The surface this binder covers on ArsC, a bacterial protein, runs from a set of hydrophobic helical residues, across a strand, and out to a polar loop. The binder is a 94-residue minibinder that lays its first helix along that stretch.

The target sequence: MKKVMFVCKRNSCRSQMAEGFARTLGEGKIVVTSSGLEASRVHPTAIQVMDEIGIDISNQTSDPLSNFQAEDYDAVISLCGCGVNLPEDWVIQEVFEDWQLDDPDGQPLETFHRVRDEIKVRVQALIDALS

The starting binder: QHLRRKLEKQLRQVKKEIYRAIVEFYENKRPLNDKKRKAVRKYEAAGKTAASLQELEAAFASYADEDRLLAEMDAEVQVLEAKKRSLKRQIRQQ

Folding the sequences together gives this model.
């Protein structure tokens, strides 16, 4: 199975939602991890908006990218526009993309919903391309 | 043997070229994407009226040269990726 890393700056909102979608939609097809340039915590509003659609991310963790080895992954997705700031070996992957999505942190709930729904579409397309 | 080592050196070099090309692509794409997002937010804040849609379409049309530049840079990345795949295939045959 292909191993996928989702990265954002703090691994709190966008990459956590992407992990939740990818684990749910990609069960049995891909192996999923998420991380950040800095570790923090899973954002409570991200937990809320994912729960509204039946996906529980409350037990996911926020981890720094430095805990992981690039050679263990087949696809690396940055969600934050920070992909070029990753170490070279993370950028030179079989699949590398930077989705450059809006940061919902500090924004109204409607922004979280819009970003969540954009992530779902892109994660599904990614799973289909990797399968 | 000597051929395999030469191909592996070429593969490492192509990977470095791909890295530089990807970085350049996203460094040019980021500010364009920021402008597009601001234009979309402006359209949404205006209530998605016919007049504001026309303004959004005009804004996106005004980015055509930047879109073309990005497409050219993406094409360069794809050429390098094809070279990488070809080198990997040749190494496998050794």
């Amino acid at each position: 199975m292909k191993k996928v890393m989702f990265v954002c700056k703090r691994n709190s909102c966008r990459s956590q939602m992407a992990e939740g979608f990818a684990r749910t939609l990609g069960e049995g097809k891909i192996v999923v991890t998420s991380s950040g340039l800095e570790a923090s915590r899973v954002h409570p509003t991200a937990i809320q908006v994912m729960d509204e659609i039946g996906i529980d991310i409350s037990n996911q963790t926020s981890d720094p990218l430095s805990n992981f080895q690039a050679e263990d992954y087949d696809a690396v997705i940055s969600l934050c526009g920070c992909g070029v700031n990753l170490p070279e070996d993370w950028v030179i992957q079989e699949v590398f993309e930077d989705w450059q999505l809006d940061d919902p942190d500090g924004q109204p709930l409607e922004t979280f919903h819009r970003v969540r729904d954009e992530i779902k579409v892109r994660v599904q397309a990614l799973i289909d391309a990797l399968s | 043997q000597h051929l395999r080592r030469k191909l592996e050196k070429q593969l490492r070099q192509v990977k470095k070229e791909i890295y530089r090309a990807i970085v350049e692509f996203y460094e040019n794409k980021r500010p364009l994407n920021d402008k597009k997002r601001k234009a979309v937010r402006k359209y949404e804040a205006a209530g998605k009226t016919a007049a504001s849609l026309q303004e959004l379409e005009a804004a996106f049309a005004s980015y055509a040269d930047e879109d073309r530049l990005l497409a050219e840079m993406d094409a360069e990345v794809q050429v390098l990726e094809a070279k990488k795949r070809s080198l990997k295939r040749q190494i496998r045959q050794q």

Every structure and binding outcome here is computed, with no measurements behind it. Each mutant is made from the current lead, the best design so far, and compared with it. Mutations are always in the binder.

## Tyr26→Asn

In the starting design, Tyr26 rests against the target's Val84, Phe96 and Asp98 and hydrogen-bonds to the Asp98 backbone. The change is to asparagine, and the predicted effect is a far looser hold on the target.

The mutant cannot be placed on ArsC with confidence. Asparagine is probably too short and polar to cover the surface the ring did. The starting design remains the current lead.

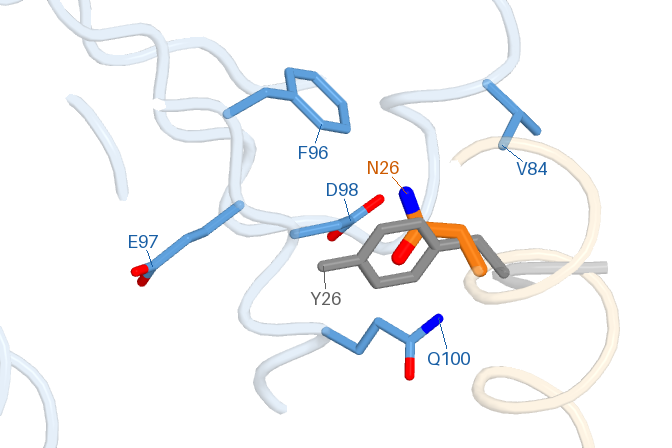
Tyr26→Asn laid onto the starting pose, with the old side chain in gray, the new one in orange, and target residues including Val84, Phe96 and Asp98 in blue. The close-ups each come from a single predicted structure, whose polar contacts are dashed; the discussion ignores those that don't recur across predictions.

## Ile22→Ala

One helical turn earlier, Ile22 nestles against the target's Val91 and Phe96. When it is cut back to alanine, predicted binding worsens sharply.

Again, no reliable bound arrangement emerges. A lone methyl group likely leaves a gap over these hydrophobic residues, and the mutation is dropped.

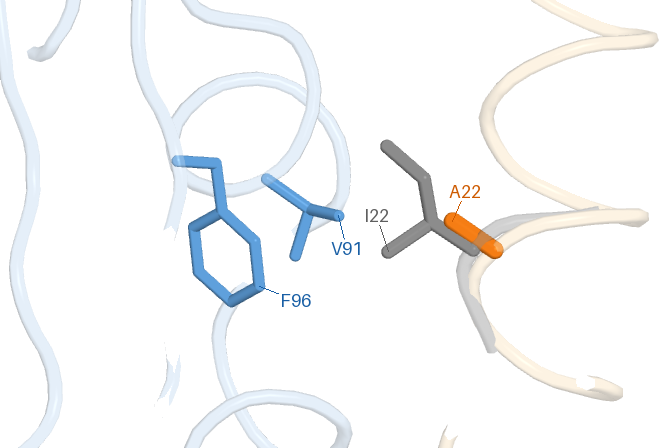
Ile22→Ala laid onto the starting pose, beside the target's Val91 and Phe96.

## Ile18→Leu

Ile18, also on the first helix, makes no consistent contact with ArsC. With leucine in its place, the result is predicted to be a tighter binder than the current lead.

Leu18 settles against the target's Ile92. Leucine is the same size as isoleucine but branches farther from the backbone, which may bring its methyl groups within reach. The mutation is carried forward.

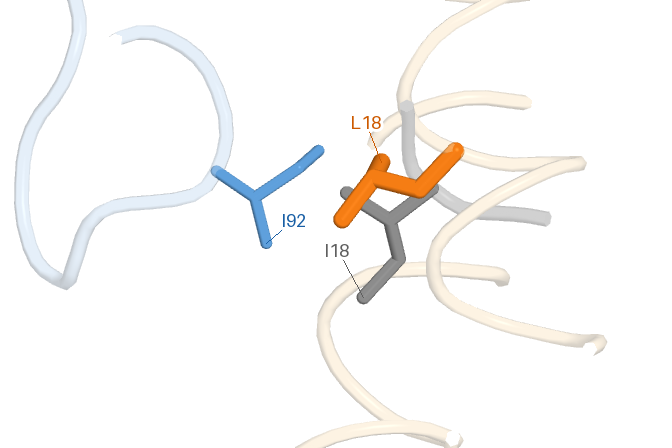
Ile18→Leu, shown with the target's Ile92.

## Val23→Pro

The binder's Val23 leans on the target's Val84. The Val23→Pro mutant is expected to bind much more weakly than the current lead.

Its position on the target becomes uncertain. Proline lacks the backbone NH that a helix uses for hydrogen bonding, so it probably distorts the stretch carrying the binder's Ile22 and Tyr26. Valine stays.

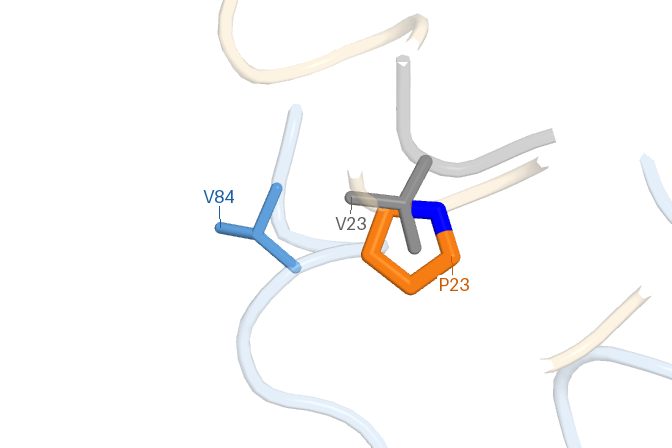
Val23→Pro, shown with the target's Val84.

## Arg30→Tyr

In the current lead, Arg30 lies against the target's Gln100. With Arg30→Tyr, the modelled binder holds the target more firmly.

Tyr30 spreads over the target's Gly81, Val84, Asp98 and Gln100. It hydrogen-bonds to the Gly83 backbone and to Asp98, while its own backbone bonds to Gln100, taking over a link made by the binder's Tyr26. Nearby, Tyr26 gains contact with the target's Val84, and the binder's Asn33 and Asp34 pick up interactions with Gln100.

A rigid ring with a polar tip seems well suited to this junction of loop, helix and strand. Tyr30 joins Leu18 in the lead.

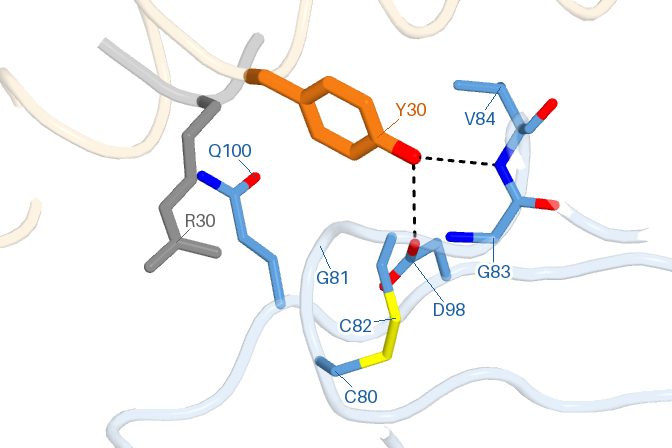
Arg30→Tyr among target residues including Gly81, Gly83, Val84, Asp98 and Gln100.

## Lys29→Tyr

Next door on the binder, Lys29 only grazes the target's Gln100. The change is again to tyrosine, and the predicted hold is neither tighter nor looser.

Tyr29 brushes the target's Asp98, Trp99 and Gln100, apparently too lightly for the ring to matter. The binder's Asn33 gains a hydrogen bond to the Gln100 backbone, while its Asp34 loses one to Gln100. The lead keeps lysine.

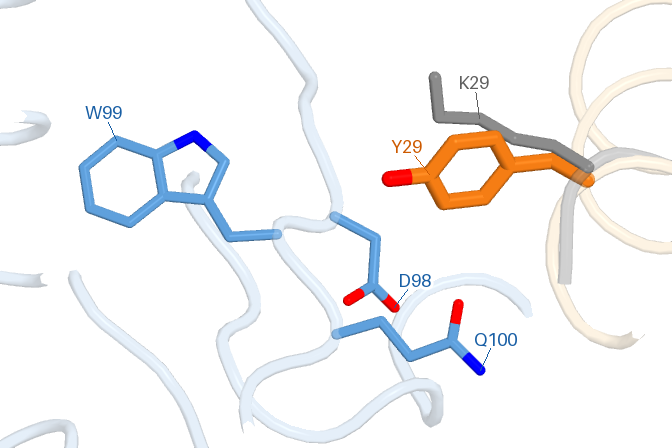
Lys29→Tyr with the target's Asp98, Trp99 and Gln100.

## Tyr26→Arg

Tyr26 now covers the target's Val84, Phe96, Glu97 and Asp98, and still bonds to the Asp98 backbone. When arginine replaces it, computed binding worsens greatly.

No dependable complex is predicted, and tyrosine stays. Since long arginine fares badly just as short asparagine does, the site probably depends on the flat aromatic ring, perhaps together with its hydroxyl.

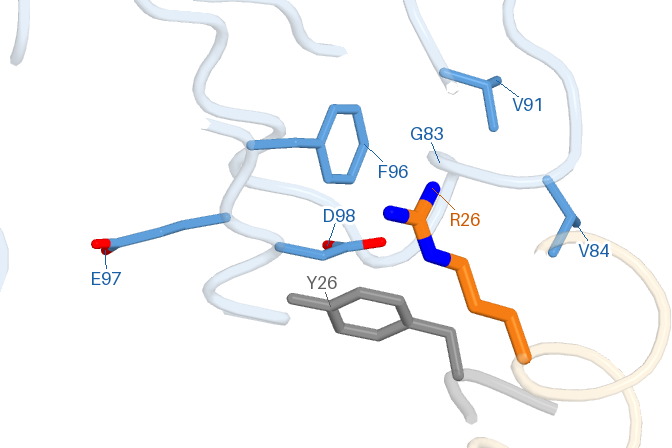
Tyr26→Arg with target residues including Val84, Phe96, Glu97 and Asp98.

## Tyr30→Gln

Tyr30 spans the target from Gly81, Gly83 and Val84 across to Asp98 and Gln100. Putting glutamine there gives what is predicted to be a looser binder than the current lead.

Gln30 touches and hydrogen-bonds to the target's Gln100 alone, and the binder's Lys15, Tyr26 and Asn33 each lose some packing. Like arginine before it, glutamine offers polar groups but seems to lack the broad face needed to bridge the site. Tyr30 is retained.

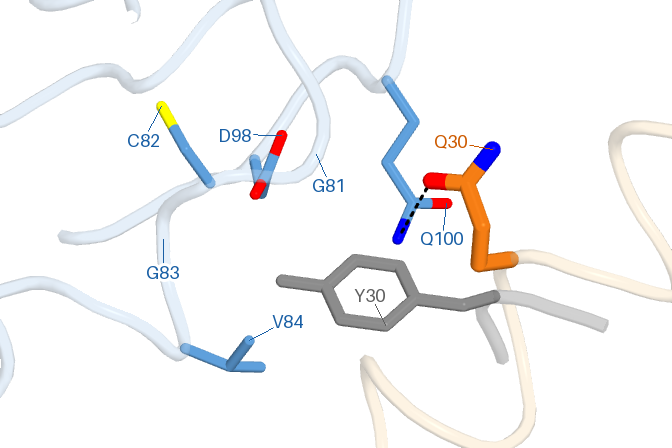
Tyr30→Gln with target residues including Gly81, Val84, Asp98 and Gln100.

## Asp34→Glu

Asp34 hydrogen-bonds to the target's Gln100. The Asp34→Glu mutant, with the same charge on a longer arm, is expected to bind on par with the current lead.

Glu34 merely skims Gln100. The lost bond was probably worth little, as is common where water can substitute, and the lead is unchanged.

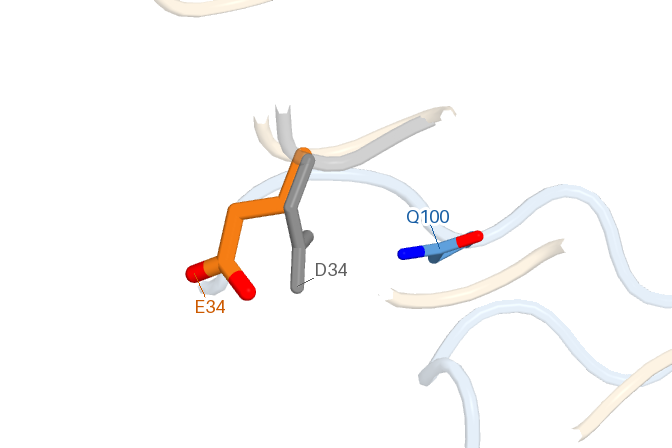
Asp34→Glu beside the target's Gln100.

## Arg37→Thr

Arg37 lies along the target's Gln100, hydrogen-bonds to its backbone and forms a salt bridge with Asp102. With Arg37→Thr, the binder is predicted to hold the target about as firmly.

Thr37 keeps only a faint contact with Asp102. Arginine's interactions may do little more than repay the cost of fixing a flexible side chain and stripping away its water. The mutation is not adopted.

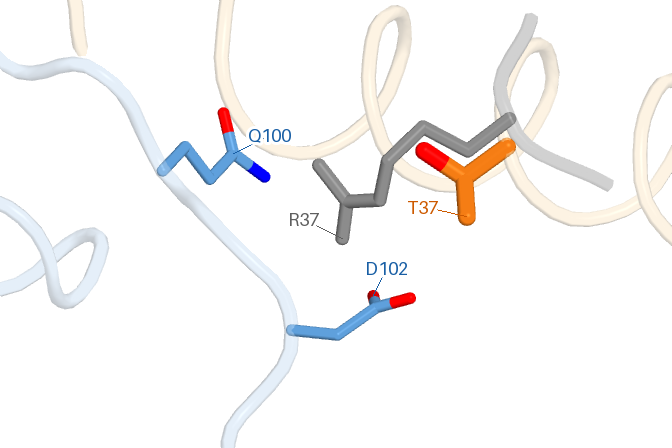
Arg37→Thr with the target's Gln100 and Asp102.

## Leu18→Glu

Leu18 sits against the target's Ile92. The change is to glutamate, and the computed hold on the target is far looser.

Glu18 finds no steady partner and the binder shifts. Its Tyr30 loses contact with the target's Val84, and its Asn33 and Asp34 lose interactions with Gln100. Isoleucine also lacked a steady contact here, so the larger penalty probably reflects placing a charge beside a hydrophobic surface. Leucine stays.

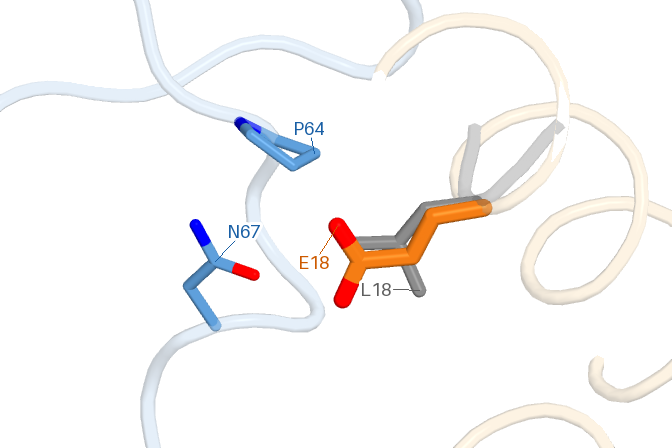
Leu18→Glu, with the lead laid onto the mutant's pose and the target's Pro64 and Asn67 drawn.

## Ile22→Asn

In the current lead, Ile22 fits against the target's Val91, Ile92 and Phe96. When it becomes asparagine, similar in size but polar, predicted binding worsens severely.

The binder adopts a different pose, in which Asn22 hydrogen-bonds to the target's Arg41 and contacts both that residue and Pro44. Taken with the alanine mutant, this suggests that the original site needs bulk and hydrophobicity together. Ile22 is kept.

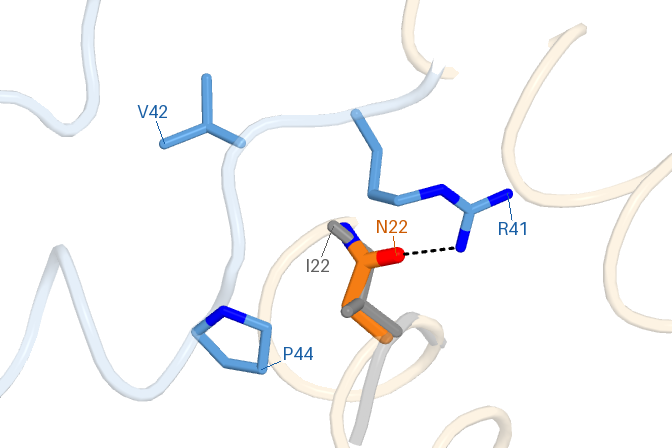
Ile22→Asn, with the lead laid onto the mutant's pose and the target's Arg41, Val42 and Pro44 drawn.

## Glu81→Lys

On the binder's second helix, Glu81 makes glancing contact with the target's Gln93 and Glu94. Reversing its charge with lysine yields a binder predicted to be tighter than the current lead.

Lys81 hydrogen-bonds to the backbone of Glu94, and the binder's Arg85 now rests on that same glutamate and forms a salt bridge with it. The swap likely relieves repulsion between acidic side chains while supplying a hydrogen-bond donor. Lys81 is carried forward with Leu18 and Tyr30.

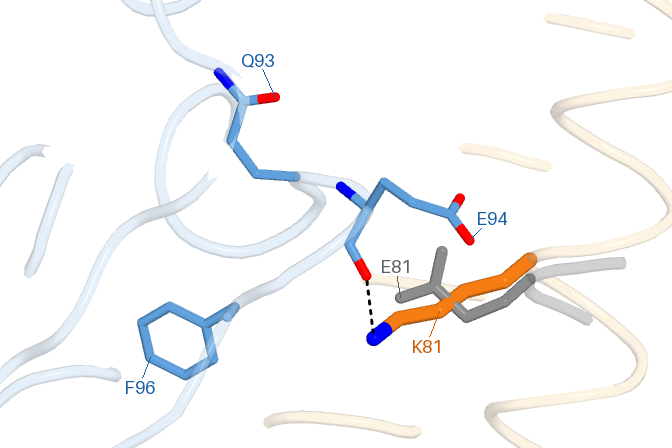
Glu81→Lys with the target's Gln93, Glu94 and Phe96.

## Lys16→Asn

Back on the first helix, Lys16 just reaches the target's Glu88. The Lys16→Asn mutant is expected to bind about as well as the current lead.

Asn16 is similarly marginal. The opposite charges were not closely paired, so there was presumably little to lose. The lead stands.

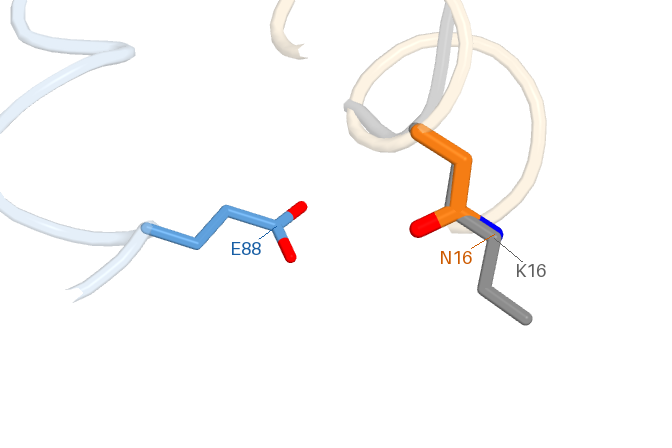
Lys16→Asn near the target's Glu88.

## Tyr19→Met

Tyr19 lies across the target's Glu88, Val91 and Ile92. With Tyr19→Met, the modelled binder holds on about as firmly.

Met19 covers the same residues, which suggests that this position needs a sizeable nonpolar surface but not necessarily a ring. The lead keeps tyrosine.

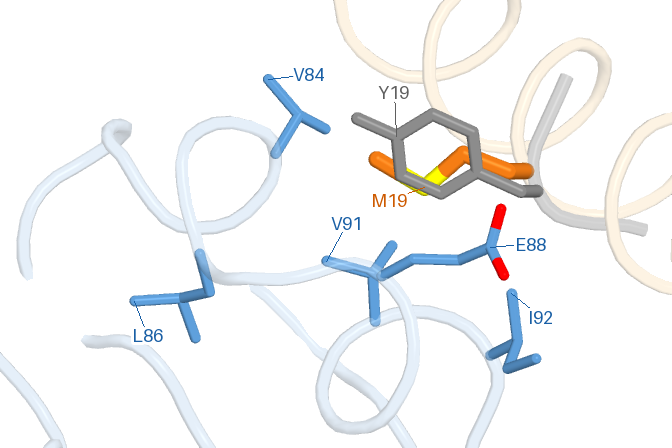
Tyr19→Met with target residues including Glu88, Val91 and Ile92.

## Asp34→Leu

Asp34 still makes its hydrogen bond to the target's Gln100. This time the change is to leucine, and the predicted hold is essentially unchanged.

Leu34 only brushes Gln100. Together with the glutamate mutant, this implies that neither the bond nor the negative charge matters much. Aspartate remains.

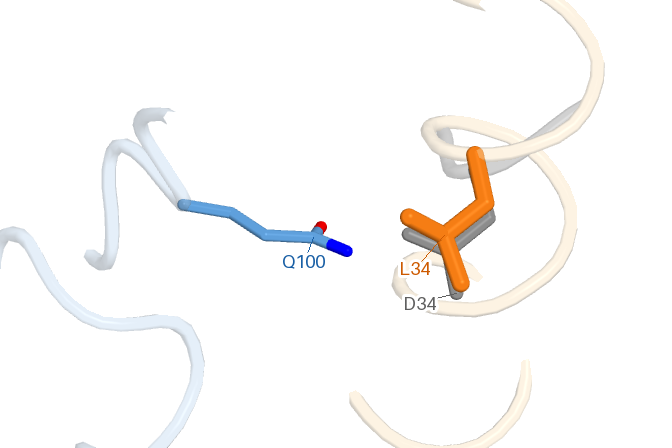
Asp34→Leu beside the target's Gln100.

## Arg37→Val

Arg37 bonds to the backbone of the target's Gln100 and pairs with its Asp102. When valine takes over, predicted binding holds steady.

Val37 has no lasting contact with ArsC. As with threonine, it appears that the rest of the interface can do without this arginine. The lead does not change.

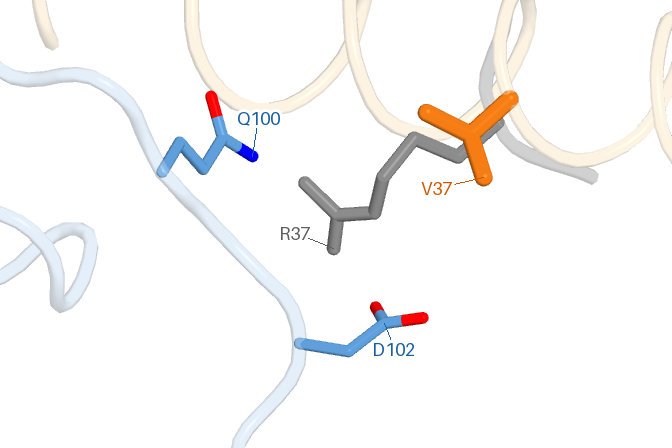
Arg37→Val with the target's Gln100 and Asp102.

## Arg41→His

The binder's Arg41 forms a salt bridge with the target's Asp102 but also presses against the like-charged Arg114. Histidine here gives a binder computed to be about as tight as the current lead.

His41 hydrogen-bonds to Asp102 and no longer meets Arg114. Giving up an attraction and a repulsion together may roughly cancel. The mutation is left out.

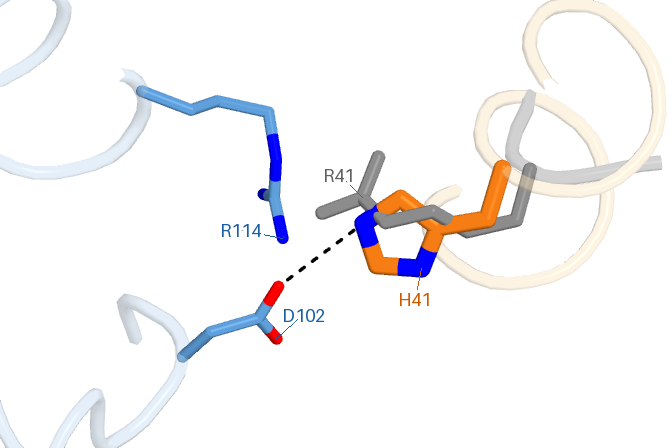
Arg41→His with the target's Asp102 and Arg114.

## Val23→Glu

Val23 continues to rest on the target's Val84. The Val23→Glu mutant is expected to show binding comparable to the current lead's.

Glu23 hardly contacts Val84, while the binder's Tyr19 gains a hydrogen bond to that residue's backbone. Tolerance of a charge here supports the idea that proline's problem lies in the helix backbone. Valine is retained.

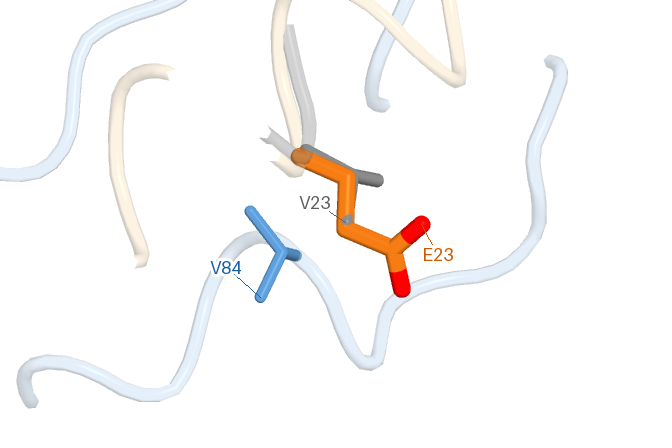
Val23→Glu, shown with the target's Val84.

## What ArsC wants from a binder

The best design in the series is Ile18→Leu/Arg30→Tyr/Glu81→Lys, which has a confidently modelled interface and is predicted to bind far better than the start.

Its sequence: QHLRRKLEKQLRQVKKELYRAIVEFYENKYPLNDKKRKAVRKYEAAGKTAASLQELEAAFASYADEDRLLAEMDAEVQVLKAKKRSLKRQIRQQ

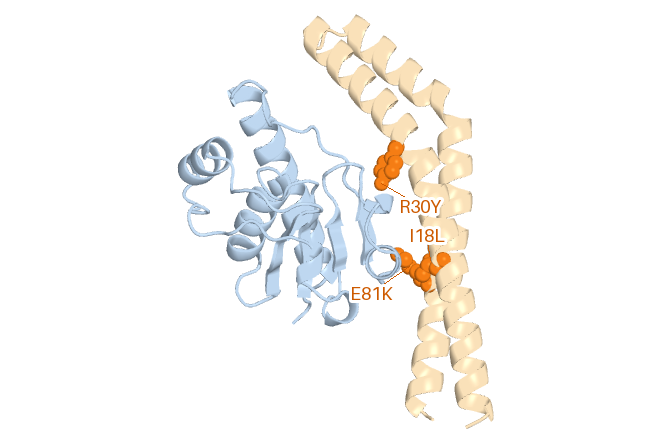
The final complex, with ArsC in pale blue, the binder in pale orange, and the binder's Leu18, Tyr30 and Lys81 as orange spheres.

The predictions favor an unbroken first helix on which positions 18, 22, 26 and 30 carry the interface. The target's Val91, Ile92 and Phe96 call for bulky hydrophobic partners: leucine at 18 and isoleucine at 22, flanked by tyrosine or methionine at 19. Toward the target's Val84 and Asp98, tyrosine is the best of the residues tried at both 26 and 30, where it combines broad packing with hydrogen bonds. On the second helix, lysine is preferred to glutamate at 81, facing the target's Glu94 alongside the binder's Arg85.

Binder positions 16, 29, 34, 37 and 41 accept the substitutions tried, at least one at a time, even when a hydrogen bond or salt bridge disappears. Position 23 likewise tolerates glutamate. What the predictions warn against is a negative charge at 18, a small or polar residue at 22, proline at 23, and trading the ring at 26 or 30 for a polar or charged side chain.